The target is lipopolysaccharide assembly protein B.

Target sequence: MGDVRSHIERGVAYKINGQYDEALTELRQAVQLAPDNAEAHHQLGLVLGFVGEFEQSLAELERAVQIDGRNVVIRNDLALTYAMLGMYEEARAQFEEVLRQDPTNEVALKQIQFLQF

Starting binder sequence: SKEERRAILTENLQNILIDFFSAEIDPVKRLIKEKGPEDPETQEAAATLKKGMAAFLEKVLEYLDKKAQ

In silico complex, binder last:
Amino acid sequence: MGDVRSHIERGVAYKINGQYDEALTELRQAVQLAPDNAEAHHQLGLVLGFVGEFEQSLAELERAVQIDGRNVVIRNDLALTYAMLGMYEEARAQFEEVLRQDPTNEVALKQIQFLQF
Amino acid sequence: SKEERRAILTENLQNILIDFFSAEIDPVKRLIKEKGPEDPETQEAAATLKKGMAAFLEKVLEYLDKKAQ
Repeated sequence: MGDVRSHIERGVAYKINGQYDEALTELRQAVQLAPDNAEAHHQLGLVLGFVGEFEQSLAELERAVQIDGRNVVIRNDLALTYAMLGMYEEARAQFEEVLRQDPTNEVALKQIQFLQF
Repeated sequence: SKEERRAILTENLQNILIDFFSAEIDPVKRLIKEKGPEDPETQEAAATLKKGMAAFLEKVLEYLDKKAQ
């Protein structure tokens, strides 16, 4: 049984290399070992999105934000996912919360402009 | 018009993809800086990233098409 950090690190490396099946295996193990680890849910949600499992992706990203609501990187990724799926009101709400926490956040500032149409 | 709205959707998705894939783009940016844009390693990494982003975009477009039905 490896530690949670090692599983997350391997999962992220696999994700960056495009090895999504391997990334999912590692990140599911990380979540199993530490169900309240925000980064494990964050990364699992990203890989689920990359493989087209969008409903599961949202569930994991929402969980990550629930665990660590002050992590603007996680919240931006949730907002970006909402936006890609046409859920513009949900995306705007998340980007606005990012800007409330970090008024100069470049991703949120850029993206909220495009959601106004 | 249909063409105008599709162009706006495509531009919006491209902007979202760039931010969403930032961790995957960074290694390619490093290769460009370290080895140059013409280096075979840089070219291969860029092509792999481009294929991955295109495949993801197709999945998103399929999802949106199904939701519109």

All structures and effects on binding described here are computed predictions, not measurements.

Design 1. What happens on mutating leucine 13 to isoleucine, isoleucine 16 to tryptophan and proline 27 to histidine in the binder's first helix? Leu13 touches target Met84, binder Ile16 rests on target Leu80, Ala83 and Met84, and Pro27 grazes the target's own Ile16.

Result: Predicted affinity is higher, and this becomes the template, the base for further mutations until a design improves on it. Ile13 and Trp16 keep the old contacts, Trp16 adds target Tyr88, Phe114, Leu115 and a hydrogen bond to Gln111, and His27 settles against target Ile16. More buried surface may help, but no single mutation can be credited.

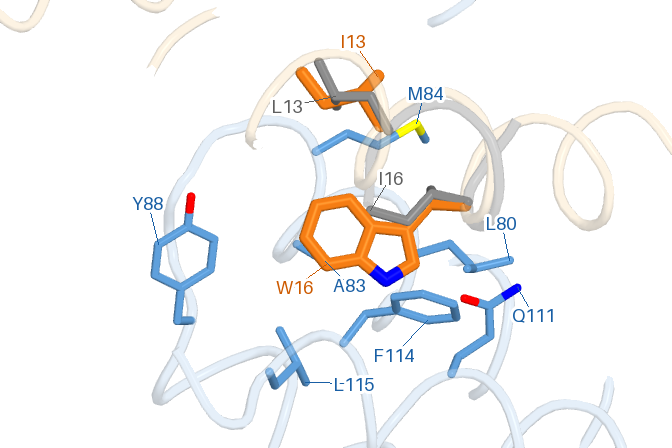
Isoleucine 16 to tryptophan and leucine 13 to isoleucine near target Met84 and Phe114, with old side chains gray, new ones orange and target residues blue. These views use one predicted model apiece and draw its polar contacts as dashes; the discussion ignores those that don't recur across predictions.

Design 2. What follows from tryptophan 16 to leucine with phenylalanine 56 to tyrosine? Trp16 covers the patch around target Met84, while Phe56, in the second helix, touches target Gly49, Phe50, Phe54 and Met84.

Result: The pair is predicted to be tolerated, and the template stays. Tyr56 keeps the same partners, while Leu16 gives up target Tyr88, Phe114 and Leu115, suggesting that tryptophan's reach is dispensable.

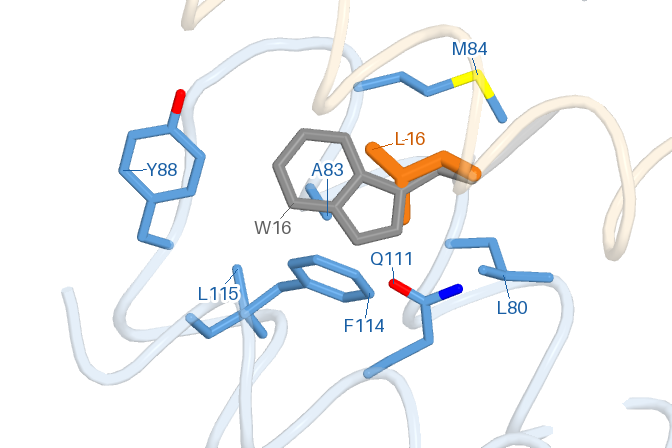
Tryptophan 16 to leucine near target Met84, Tyr88 and Phe114.

Design 3. How do isoleucine 13 to leucine, leucine 17 to valine and valine 60 to lysine fare? Ile13 touches target Met84, Leu17 grazes it, and Val60, in the second helix, lies against target Phe54 and Met84.

Result: Predicted affinity is lower. Leu13 loses steady contact, and Val17 remains marginal. Lys60 hydrogen-bonds to the target's Met84 backbone, but placing a charge between nonpolar side chains may cost more than that bond returns.

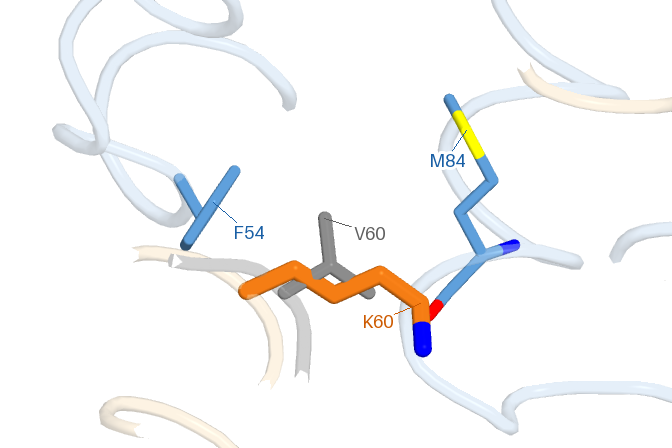
Valine 60 to lysine beside target Phe54 and Met84.

Design 4. What does lysine 59 to arginine do? Lys59, in the second helix, lies along target Val51, Gly52 and Phe54.

Result: It is predicted to be tolerated and is not carried forward. Arg59 hydrogen-bonds to the target's Phe50 backbone but leaves Gly52, perhaps an even trade.

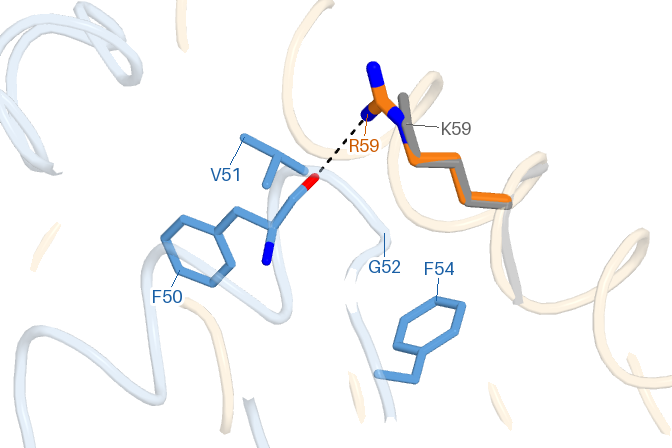
Lysine 59 to arginine near target Phe50, Val51 and Phe54.

Design 5. What comes of aspartate 19 to tyrosine, histidine 27 to valine and lysine 59 to leucine? Asp19, in the first helix, forms a salt bridge with target Lys110, hydrogen-bonds to Gln111 and touches Val107. His27 meets target Ile16, and Lys59 meets target Val51, Gly52 and Phe54.

Result: The combination is predicted to be damaging. Tyr19 exchanges both polar links for a hydrogen bond to target Asp77, Val27 hardly reaches the target, and Leu59 keeps lysine's partners. The lost salt bridge is a plausible cause, though it is not isolated.

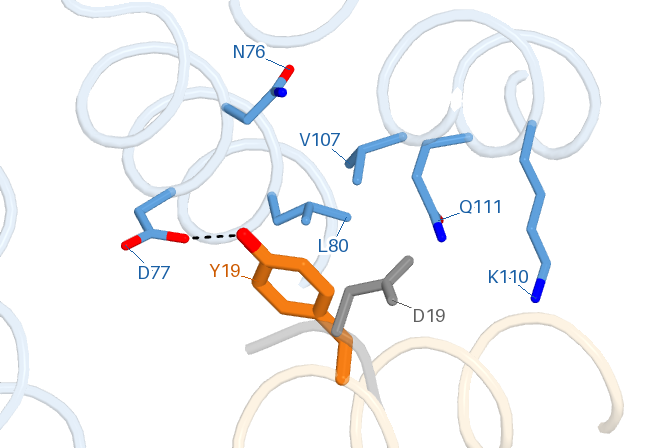
Aspartate 19 to tyrosine near target Asp77, Lys110 and Gln111.

Design 6. What is the effect of phenylalanine 56 to leucine? The binder's ring contacts target Gly49, Phe50, Phe54 and Met84.

Result: This mutation is predicted to be advantageous and joins the template. Leu56 touches only target Phe50 and Phe54. A smaller nonpolar side chain may fit these rings more comfortably, despite making fewer contacts.

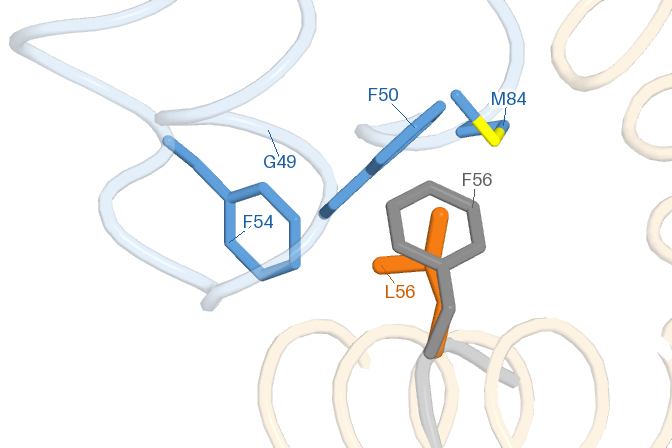
Phenylalanine 56 to leucine beside target Phe50 and Phe54.

Design 7. What happens with phenylalanine 20 to tryptophan, alanine 23 to glutamate and glutamate 24 to tyrosine, all in the first helix? Phe20 sits among target Leu46, Phe50, Leu80 and Met84. Ala23 grazes target Lys15, while Glu24 forms a salt bridge with it and touches target Ile16 and Phe50.

Result: Predicted affinity is far lower. Trp20 adds target Gly49 and a hydrogen bond to Thr81, Glu23 has no stable partner, and Tyr24 bonds to the backbone of target Lys15 and Ile16. Crowding at position 20, the missing salt bridge or both could be responsible.

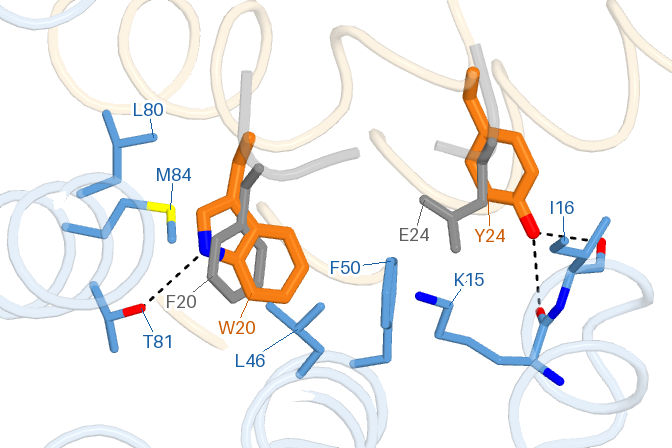
Phenylalanine 20 to tryptophan and glutamate 24 to tyrosine near target Lys15, Phe50 and Thr81.

Design 8. How about phenylalanine 21 to tyrosine with lysine 59 to methionine? Phe21, in the first helix, leans on target Phe50, and Lys59 on target Val51, Gly52 and Phe54.

Result: Predicted affinity is about the same, so the template stays. Tyr21 keeps target Phe50, and Met59 keeps target Val51 and Gly52, suggesting that position 59 can do without its charge.

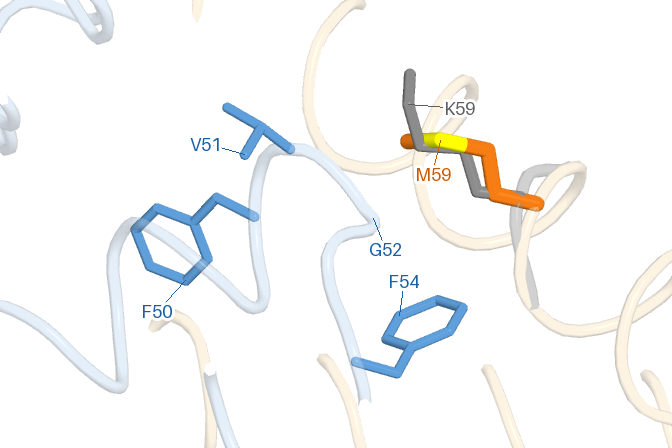
Lysine 59 to methionine near target Val51, Gly52 and Phe54.

Design 9. What follows from glutamate 11 to proline with tryptophan 16 to isoleucine? Glu11, in the first helix, has no lasting target contact, while Trp16 covers target Leu80, Ala83, Met84, Tyr88, Phe114 and Leu115.

Result: Predicted affinity is higher, and both mutations enter the template. Binder Ile16 keeps only target Leu80, Ala83 and Met84, Pro11 stays off the interface, and binder Asp19 gains target Leu80. These contacts do not readily explain the improvement.

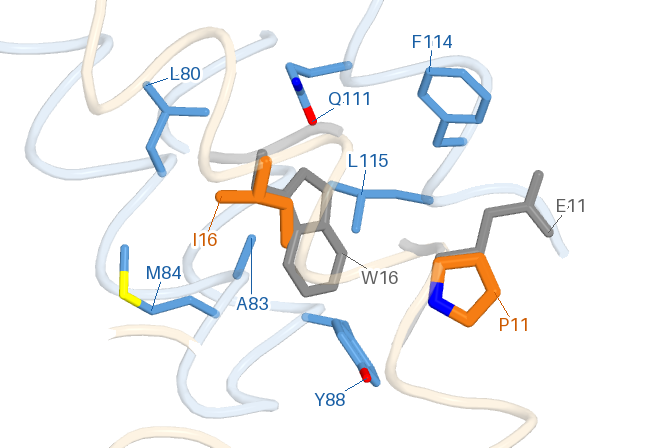
Tryptophan 16 to isoleucine and glutamate 11 to proline, with target Leu80, Ala83 and Met84.

Design 10. How do leucine 56 to phenylalanine and lysine 59 to leucine fare? Leu56 touches target Phe50 and Phe54, and Lys59 touches target Val51 and Gly52.

Result: The pair is predicted to be damaging, although Phe56 regains target Gly49 and Met84 and Leu59 adds target Phe54. This fits the preference for Leu56 in design 6, but Leu59 may also contribute.

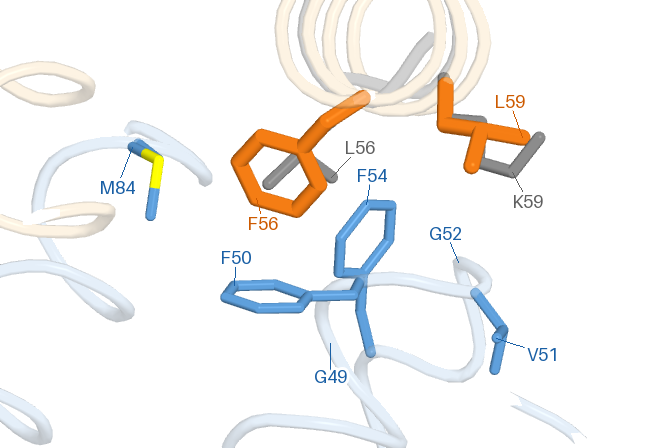
Leucine 56 to phenylalanine and lysine 59 to leucine near target Phe50, Val51 and Phe54.

Design 11. What comes of isoleucine 16 to phenylalanine, aspartate 26 to asparagine and alanine 55 to lysine? Binder Ile16 rests on target Leu80, Ala83 and Met84, while Asp26 and Ala55, one in each helix, lack stable target contacts.

Result: The set is predicted to be tolerated and is not kept. Phe16 extends to target Tyr88, Gln111, Phe114 and Leu115, again suggesting that this extra surface offers little.

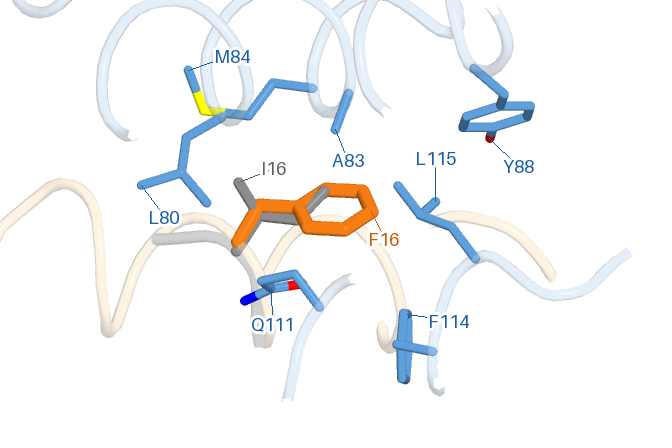
Isoleucine 16 to phenylalanine near target Met84, Tyr88 and Phe114.

Design 12. What does isoleucine 16 to leucine do alone? The binder's isoleucine contacts target Leu80, Ala83 and Met84.

Result: Predicted affinity is essentially unchanged, and the template stays. Leu16 has the same partners, so this nonpolar patch seems indifferent to where the side chain branches.

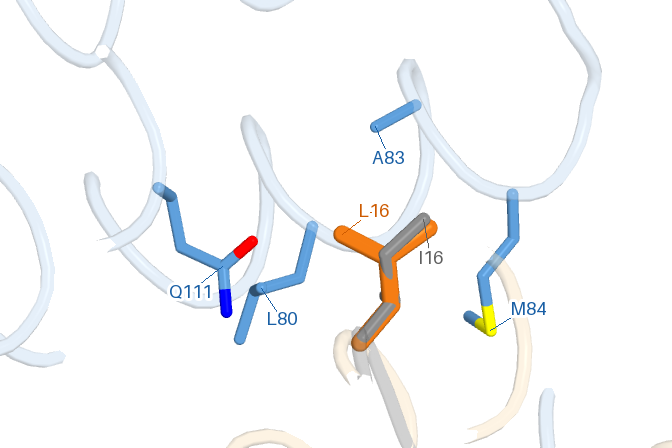
Isoleucine 16 to leucine beside target Leu80, Ala83 and Met84.

Design 13. What is the effect of histidine 27 to tryptophan with leucine 64 to tyrosine? His27 touches target Ile16, and Leu64, late in the second helix, touches target Leu85.

Result: The pair is predicted to be tolerated but is not adopted. Trp27 keeps histidine's partner. Tyr64 swaps target Leu85 for hydrogen bonds to the backbone of Met84 and Gly86, which may offset the lost packing.

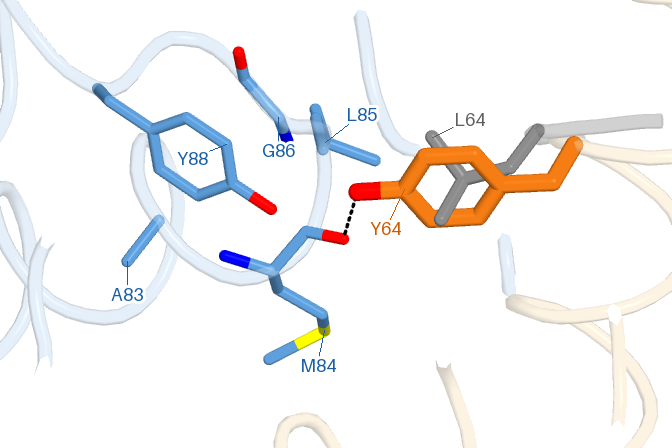
Leucine 64 to tyrosine near target Met84, Leu85 and Gly86.

Design 14. What happens with leucine 9 to proline, isoleucine 16 to alanine and leucine 64 to phenylalanine? Leu9, in the first helix, grazes target Tyr88, binder Ile16 covers target Leu80, Ala83 and Met84, and Leu64 meets target Leu85.

Result: Predicted affinity is lower. Pro9 has no stable contact, Ala16 reaches only target Ala83, and Phe64 adds target Gly86. Binder Asp19, Phe20 and Val60 also lose some packing. Alanine may leave the patch underfilled, or Pro9 may disturb the helix.

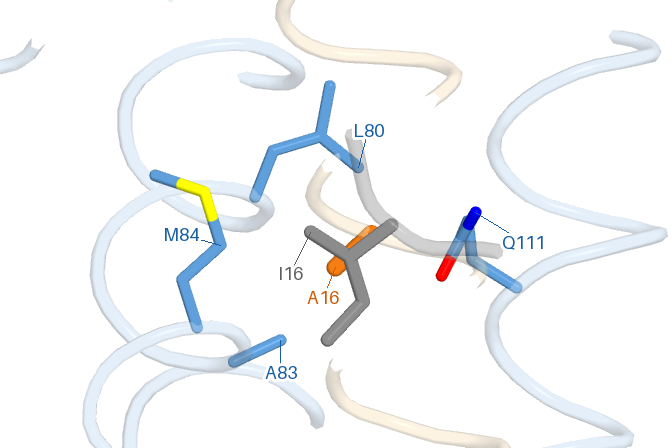
Isoleucine 16 to alanine beside target Leu80, Ala83 and Met84.

Design 15. How about isoleucine 16 to proline with histidine 27 to asparagine? Binder Ile16 lies on target Leu80, Ala83 and Met84, and His27 on target Ile16.

Result: Although proline often strains helices, the pair is predicted to be tolerated. The template stays. Both new residues keep the old partners, and proline's ring may supply nonpolar surface that alanine lacks.

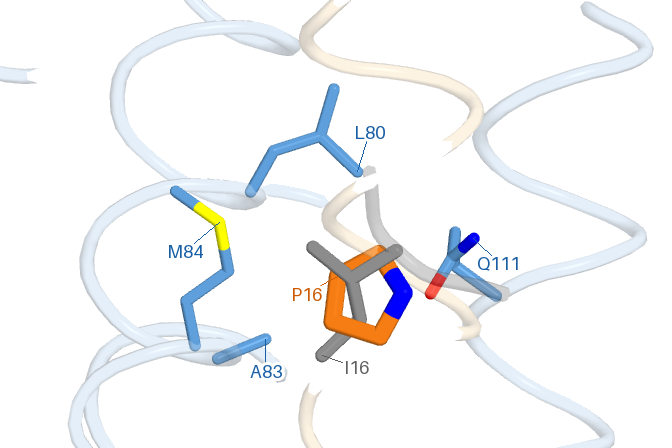
Isoleucine 16 to proline beside target Leu80, Ala83 and Met84.

Design 16. What follows from asparagine 12 to isoleucine, leucine 17 to methionine and isoleucine 18 to leucine in the first helix? Asn12 grazes target Phe117, Leu17 rests on target Met84, and Ile18 brushes target Lys110.

Result: Predicted affinity holds level, and none is kept. Ile12 gains target Phe114, Met17 only skims target Met84, and Leu18 loses contact. These positions appear peripheral, though gains and losses could cancel.

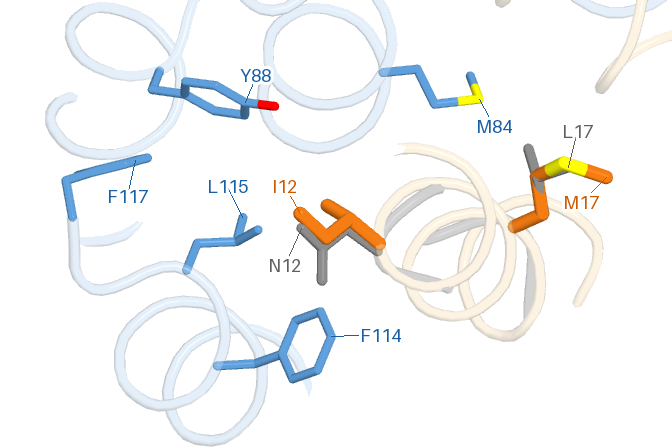
Asparagine 12 to isoleucine and leucine 17 to methionine near target Met84, Phe114 and Phe117.

Design 17. What does tyrosine 63 to phenylalanine do? Tyr63, in the second helix, lies against target Phe54 and Leu85.

Result: It is predicted to be tolerated, leaving the template as it is. Phe63 keeps both partners, so the hydroxyl probably contributes little.

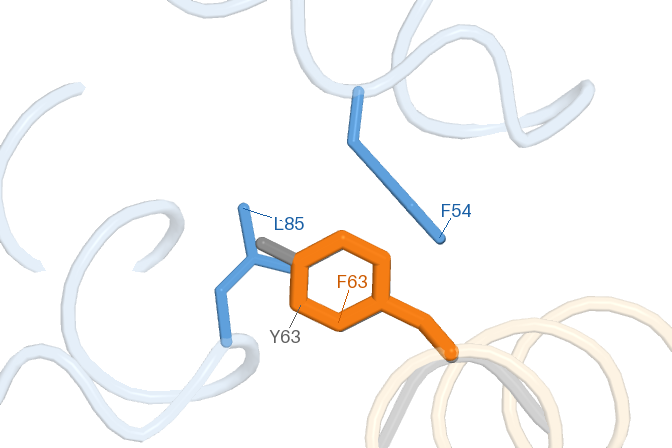
Tyrosine 63 to phenylalanine beside target Phe54 and Leu85.

Design 18. How do isoleucine 16 to leucine and lysine 67 to valine fare? Binder Ile16 touches target Leu80, Ala83 and Met84, while Lys67, near the second helix's end, grazes target Leu85 and Met87.

Result: Predicted affinity is about the same, and neither is kept. Leu16 packs as in design 12 and Val67 has no stable partner, suggesting that lysine's light contacts matter little.

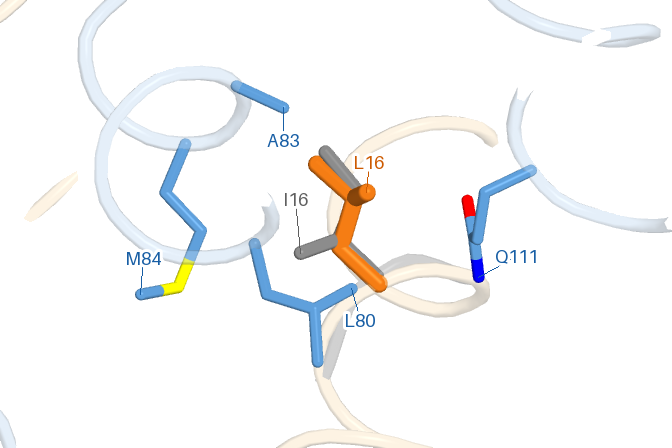
Isoleucine 16 to leucine near target Leu80, Ala83 and Met84.

The best overall is design 9, with a confidently modelled interface and far higher predicted affinity than the start. It carries glutamate 11 to proline, leucine 13 to isoleucine, proline 27 to histidine and phenylalanine 56 to leucine, of which only the last is tested alone.

Final binder sequence: SKEERRAILTPNIQNILIDFFSAEIDHVKRLIKEKGPEDPETQEAAATLKKGMAALLEKVLEYLDKKAQ

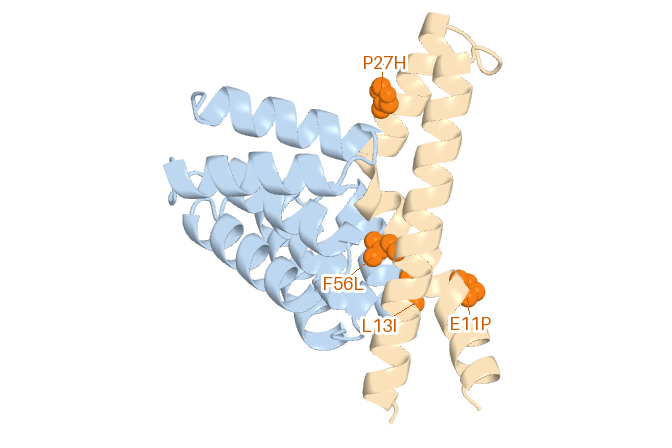
The final complex, with the target pale blue, the binder pale orange and side chains that differ from the start as orange spheres.

The predictions favor a binder that lays nonpolar side chains across target Phe50, Phe54, Leu80, Met84 and Leu85. On the binder, that means phenylalanine at 20, leucine rather than phenylalanine at 56, valine at 60, and aromatic rings at 21 and 63. Position 16 appears to need enough nonpolar bulk to span target Leu80, Ala83 and Met84, and isoleucine or leucine suffices. Binder positions 27, 59 and 64 accept some variety.

The favored designs also flank this surface with acidic residues, binder Asp19 pairing with target Lys110 and binder Glu24 with target Lys15. The predictions argue against tyrosine in place of either, and against tryptophan at 20, lysine at 60, alanine at 16, proline at 9 and possibly leucine at 59, although each of these cautions comes from designs with several mutations.